# Designing a minibinder for a Prevotella lipocalin-like protein

The target is a lipocalin-like domain-containing protein from an unclassified Prevotella. Its binding site spans strands and loops, mixing nonpolar side chains with many acidic ones.

Target sequence: MTIIQQLKSKFMDKRILLMVTAVAATLFSCGNKTERQAPKDSTNVVENVINKELTVFGMCGEASAMNTLQLITDSGDTLSLSVNEAKENNNVFGGYGIGDRMAVLLNDDKTEAKQVINETTLLGNWTMPDPFDGSSIVGMALKDGGIAESIDMANIVYKAWRITNGRLELTLMREGGSEEDEIEVYDIKKLDADSLVFGNDEDIFEYCRQK

The starting binder, 70 residues in three helices: MSRRERRRRRRRRRELEPRFLEGLAKAREEYREALKRSSDKAEVRRRFRQQVRLLLKFYGGKEERRRFRQ

Modelled complex:
Amino acid sequence: MTIIQQLKSKFMDKRILLMVTAVAATLFSCGNKTERQAPKDSTNVVENVINKELTVFGMCGEASAMNTLQLITDSGDTLSLSVNEAKENNNVFGGYGIGDRMAVLLNDDKTEAKQVINETTLLGNWTMPDPFDGSSIVGMALKDGGIAESIDMANIVYKAWRITNGRLELTLMREGGSEEDEIEVYDIKKLDADSLVFGNDEDIFEYCRQK
Amino acid sequence: MSRRERRRRRRRRRELEPRFLEGLAKAREEYREALKRSSDKAEVRRRFRQQVRLLLKFYGGKEERRRFRQ
């Protein structure tokens, strides 16, 4: 217990620091930035470096085509992005259709998408066989507004999801454990209409969309 | 958290440990059988490790996760 708890706590501490400072400083304080920046000389420098959100969010526009994503960003910019290299590197997750909500990692000059994640395709009920008996189903529902809910999980209560720095972040609590929220961060490895696969170096989770 | 919710959590925890142990025993038996039939033993071992990790994720408590991390 101690080693697993210490490693999870250490990982959670680093992720919480990155997420708390990014979320509190940039997303919910748009009207008054001074309170977050003025009193924290060292923290502001670290926060800016560690917590910079690299993902650009927006909507897939009508000028999108097979090899070009038109991204209408949340800031109001319209970008025309080549997706050729992302396709060659298998970094286009969930396609892109007009009106879909997108999460994109860009190259430095904002002419190419290095990674494309379709958040609209992420929405839905994702299930896998229960590892205990192979015939029951467990899973998670990813809902609009970043809400997550568990499907027949015995131990895990999902609460929220989001894309941050091109990775899938899940917020959950473990019943019978610390009862504190935990944050797990994964790379998406596959996403289409029927499949969601994500994981890290140690674990891979393979979900199917529930009809 | 209400007293009713705390009772539900404790009851669920007691139910998880027997299922984890039973699932692990079944996975070990399936692993032994698969090793007898398979020409790709490395893949059989990989699948067994993944099955154990899934059992730990969904049914393991803190003590089980600590013991089986190695």

Every structure and binding outcome here comes from computation, with nothing measured. Each candidate is made from, and compared with, the best design so far, called the baseline.

1. E22L replaces a first-helix glutamate resting on target Phe132, and R69K a third-helix arginine with no steady partner. Predicted binding is about tied with the baseline, so neither is kept. Binder Leu22 still meets target Phe132, suggesting that this contact needs no charge, while binder Lys69 only grazes target Glu202.

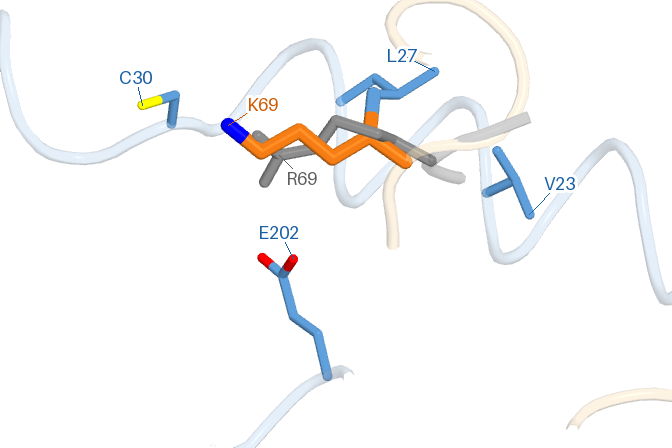
R69K near target Glu202, with the old side chain gray, the new one orange and target residues blue. Dashes in these pictures mark polar contacts in a single prediction; only those that persist from model to model count as bonds in the text.

2. R13Q changes an unengaged first-helix arginine, and R53M a second-helix arginine that pairs with target Asp203 and hydrogen-bonds to the Glu202 backbone. Predicted recognition is better, and both enter the baseline. Binder Met53 lies against target Asp203 and Ile204, while binder Lys57 takes over the salt bridge. That exchange may explain the gain, though binder Gln13 also brushes the target.

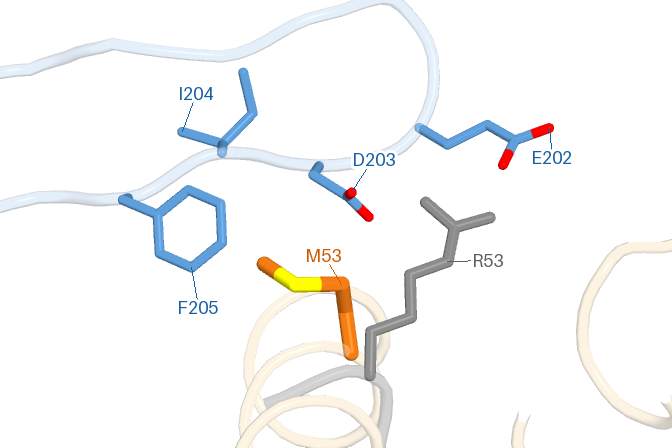
R53M beside target Glu202, Asp203 and Ile204.

3. F58V shrinks a second-helix ring nestled among target Met128, Pro131, Val138, Met153, Ile156 and Phe205; R69H changes an arginine grazing target Glu202. The modelled complex is likely far looser, and the baseline stands. Binder Val58 reaches only target Pro131, Val138 and Met153, probably leaving this hydrophobic patch underfilled.

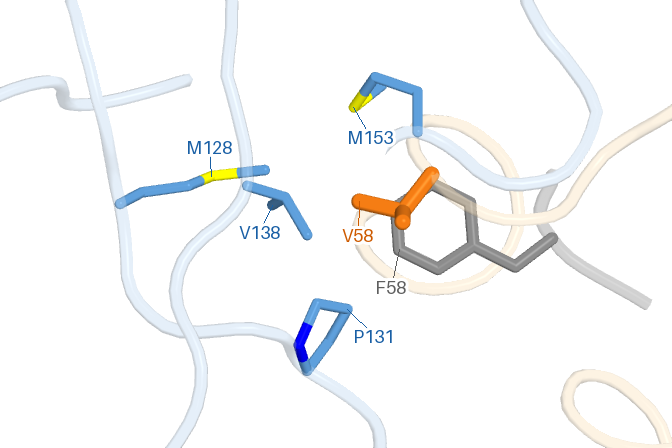
F58V among target Met128, Pro131, Val138 and Met153.

4. In the second helix, R46E alters a residue without steady contacts, and L54R a leucine lying on target Met128, Pro131 and Phe205. The baseline keeps a large advantage in predicted binding. Binder Arg54 touches the same residues, so the likely cost is burying a charge among nonpolar groups.

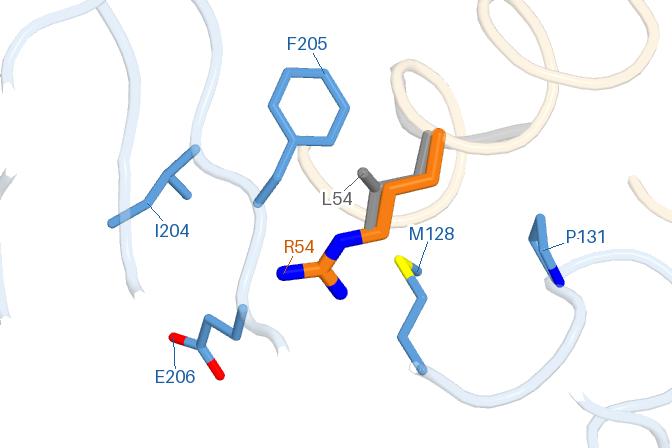
L54R against target Met128, Pro131 and Phe205.

5. E17S and P18A change first-helix residues with no lasting contacts, while R69Y replaces the arginine grazing target Glu202. Predicted recognition improves, and all three are carried forward. Binder Tyr69 rests on target Glu202 and Asp203, hydrogen-bonding to the latter, and binder Arg8 pairs with target Glu179. Removing proline may also steady the helix, so the credit cannot be assigned.

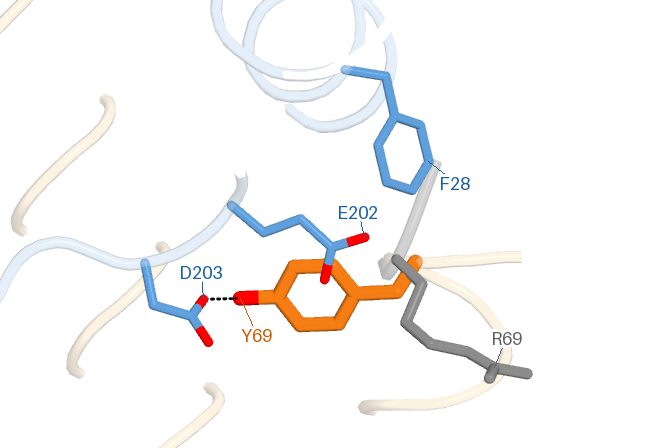
R69Y near target Phe28, Glu202 and Asp203.

6. R32E reverses an unengaged first-helix charge, and Q51Y replaces a second-helix glutamine hydrogen-bonded to the backbone of target Pro131. The complex is predicted to be much looser, so both are dropped. Binder Tyr51 keeps that bond, but binder Arg9 and Gln50 lose theirs to the target backbone. The bulky ring may push the binder out of position.

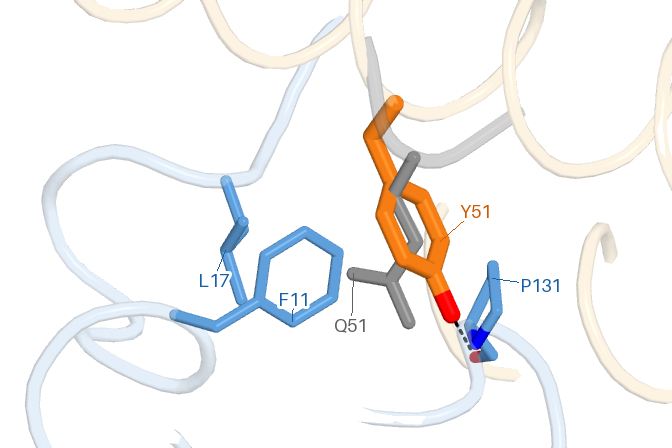
Q51Y near target Phe11, Leu17 and Pro131.

7. L21V shortens a first-helix residue without a target partner; M53E replaces the methionine on target Asp203 and Ile204. Computed binding strongly favors the baseline, which stays. Binder Glu53 gives up that packing and sits near the equally negative target Asp203, making repulsion a plausible cause.

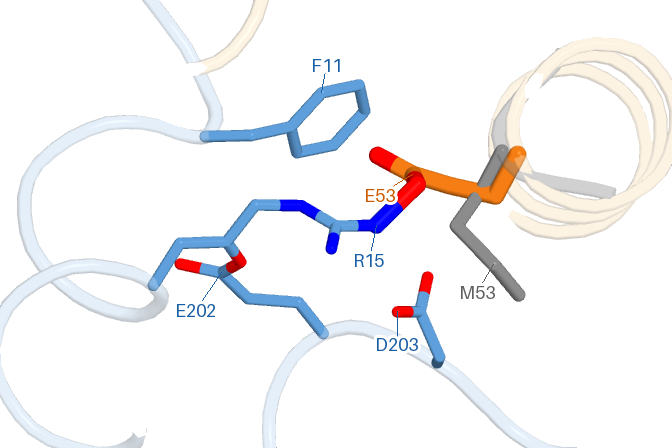
M53E beside target Glu202 and Asp203.

8. Y31F removes a hydroxyl in the first helix and F68Y adds one in the third, both at positions lacking steady contacts. Predicted recognition is intact but no better, leaving the baseline unchanged. Binder Tyr68 merely skims target Ile4 and Phe11, apparently adding little.

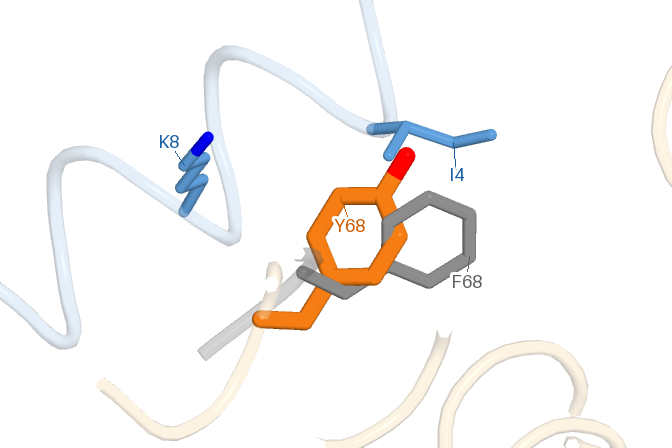
F68Y near target Ile4 and Lys8.

9. M53L changes the methionine on target Asp203 and Ile204, and L54K the leucine on target Met128, Pro131 and Phe205. The modelled complex is likely far looser, and neither is kept. Binder Leu53 moves to target Glu202, and binder Lys54 loses target Phe205. As in candidate 4, charge on the nonpolar patch is suspect, though M53L may contribute.

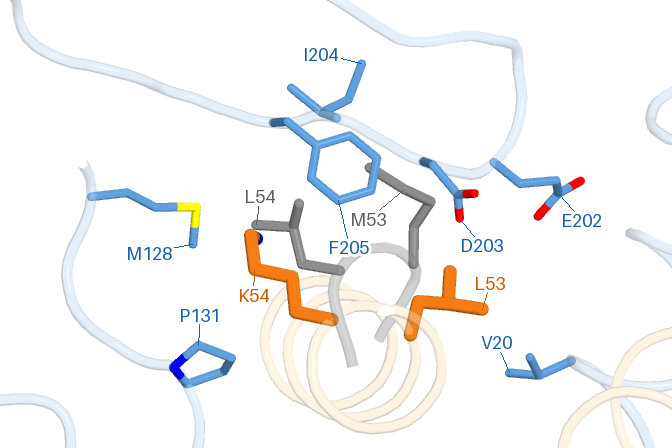
L54K and M53L near target Met128, Pro131, Glu202 and Phe205.

10. F58Y adds a hydroxyl to the ring in the hydrophobic patch, while Y69R removes the tyrosine on target Glu202 and Asp203. The baseline holds the advantage in predicted binding and remains. Binder Tyr58 hydrogen-bonds to target Tyr207 but leaves Phe205, and binder Arg69 pairs with target Asp203. These polar links apparently do not repay the lost packing and first-helix contacts.

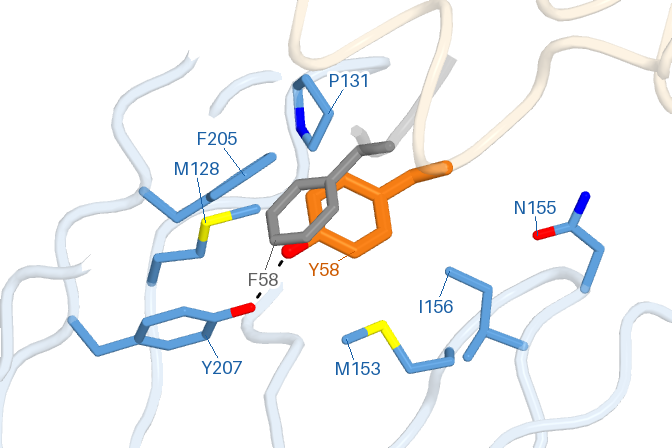
F58Y among target Met153, Ile156, Phe205 and Tyr207.

11. In the first helix, R11E changes an arginine without steady contacts, and R19M one leaning on target Phe132. Predicted recognition is better, making this the new baseline. Binder Met19 keeps the contact, and binder Leu55 now joins it. A more nonpolar setting may suit the target's ring, while binder Glu11, still unengaged, could ease repulsion within its arginine-rich helix.

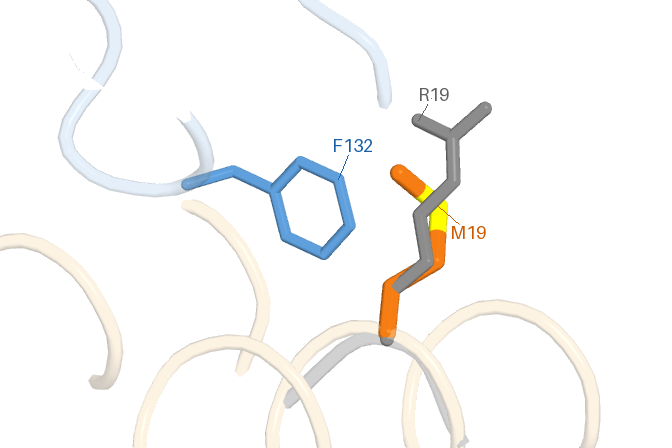
R19M beside target Phe132.

12. K57R replaces a second-helix lysine that pairs with target Glu184 and Asp203 and hydrogen-bonds to Tyr186; F58H replaces the ring in the hydrophobic patch. The complex is expected to be looser, so both are discarded. Binder Arg57 gains target Tyr158 but loses Asp203, while binder His58 touches only target Pro131 and Met153. The smaller, more polar ring is a likely liability.

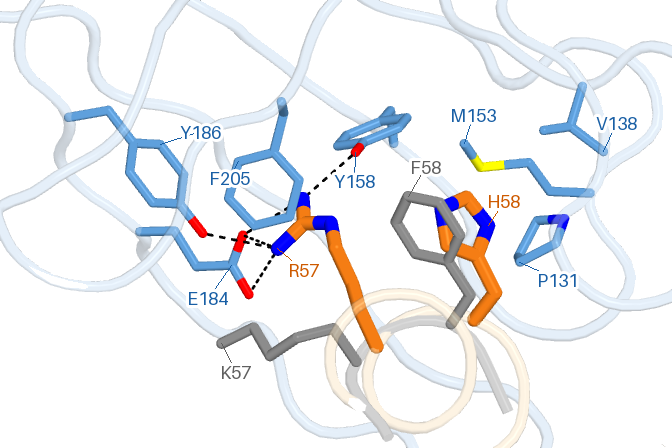
K57R and F58H near target Pro131, Met153, Tyr158 and Glu184.

13. Q13S shortens a residue hydrogen-bonded to the backbone of target Gly176, while L24V and R45I change unengaged positions in the first and second helices. Predicted binding is roughly a draw, and the baseline stays. Binder Ser13 keeps contact without the bond, and binder Ile45 reaches target Met12. Small gains and losses may cancel.

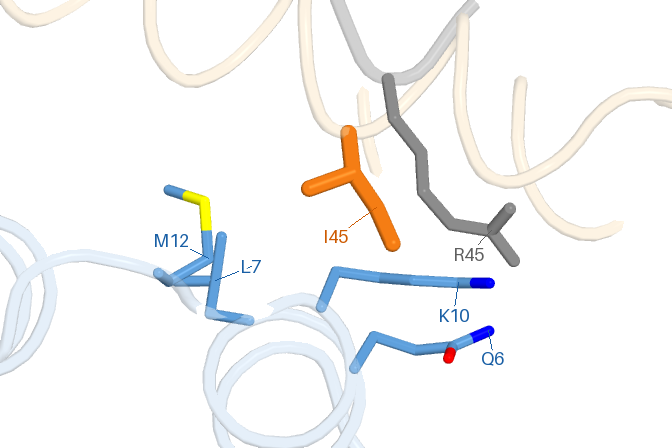
R45I near target Lys10 and Met12.

14. S17P puts proline at a first-helix position without target contacts, and L54F enlarges the leucine on target Met128, Pro131 and Phe205. Predicted recognition is far poorer, and neither survives. No reliable binding arrangement emerges, so contacts cannot explain the result. Helix distortion and crowding are both possible.

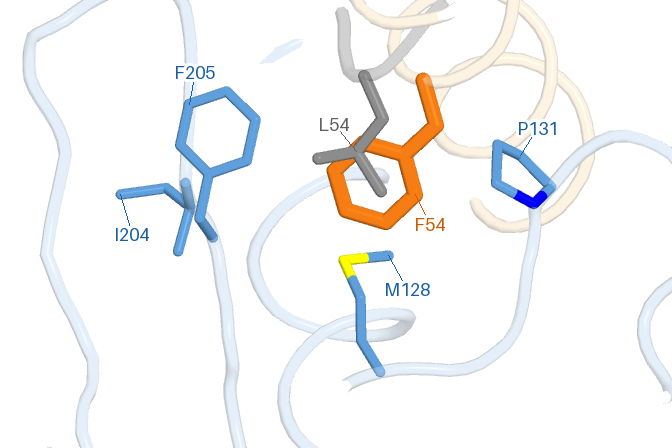
L54F with target Met128, Pro131, Ile204 and Phe205.

15. F20I and R49E alter first- and second-helix residues lacking steady partners, while L54F changes the same leucine on the hydrophobic patch. The complex is predicted to be far looser, and the baseline stands. The binder's placement is again uncertain. Sharing L54F with candidate 14 casts suspicion on the larger ring without isolating it.

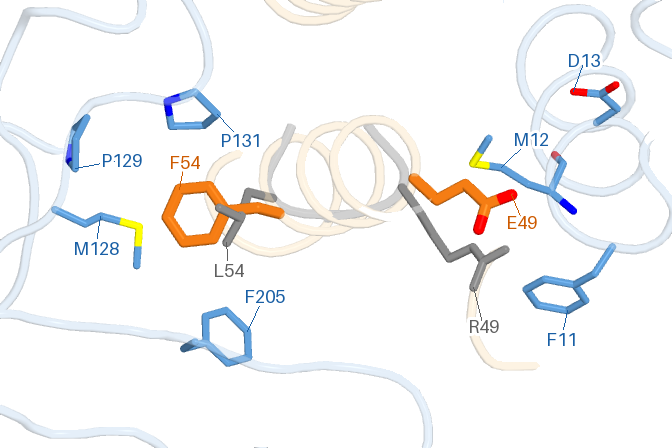
L54F and R49E overlaid on the earlier pose, near target Asp13, Met128, Pro131 and Phe205.

16. F20Q changes an unengaged residue, L54V trims the leucine on the patch, and Y59W replaces a second-helix tyrosine that hydrogen-bonds to target Asp130 and touches Phe132 and Ala154. Computed binding favors the baseline by a wide margin, so none is kept. Without a trustworthy pose, lost packing or a lost hydrogen bond can only be guessed at.

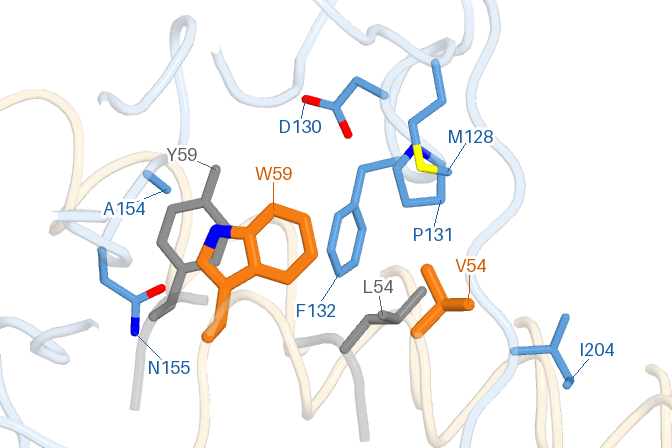
Y59W and L54V with target Met128, Asp130, Phe132 and Ala154.

17. K36R and F68Y change first- and third-helix residues with no steady target contacts. Predicted recognition is about the same, and the baseline is retained. Binder Arg36 remains unengaged, while binder Tyr68 settles against target Met19 without evident benefit.

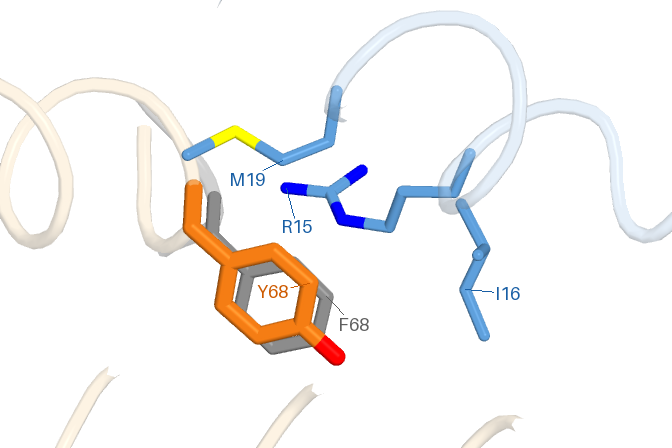
F68Y near target Arg15, Ile16 and Met19.

The best design overall is candidate 11, carrying R11E, R13Q, E17S, P18A, R19M, R53M and R69Y. Its predicted binding is far better than the starting design's, and its interface is modelled with confidence.

Final sequence: MSRRERRRRRERQRELSAMFLEGLAKAREEYREALKRSSDKAEVRRRFRQQVMLLLKFYGGKEERRRFYQ

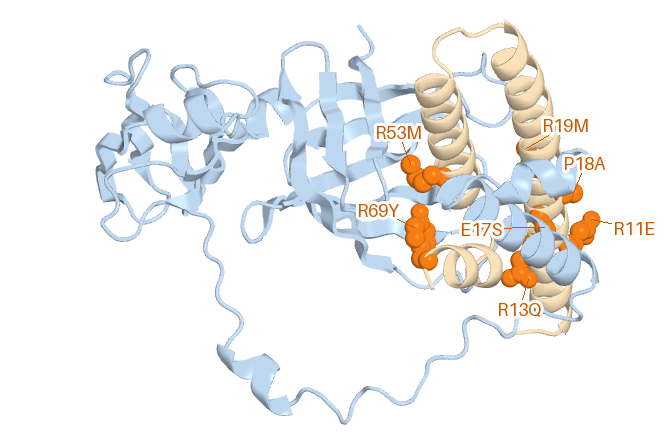
The final complex, with the target pale blue, the binder pale orange and changed side chains as orange spheres.

The predictions favor a nonpolar core on the binder's second helix. Binder Leu54 and Phe58 cover target Met128, Pro131 and Phe205, with the ring also reaching Met153 and Ile156. Every candidate altering either fares worse, although each carries other replacements too. Around this core, binder Lys57 pairs with target Glu184 and Asp203, binder Tyr59 hydrogen-bonds to target Asp130, and binder Gln50 and Gln51 hold the target backbone.

At the rim, the favored designs use uncharged side chains that pack: binder Met53 and Tyr69 around target Asp203, and binder Met19 on target Phe132. Binder Arg8 and Arg12 supply positive charge to target Glu179 and Glu175. The predictions argue against charge or a change of size at binder position 54, a smaller or more polar residue at 58, an acid at 53 and, more tentatively, a bulky ring at 51.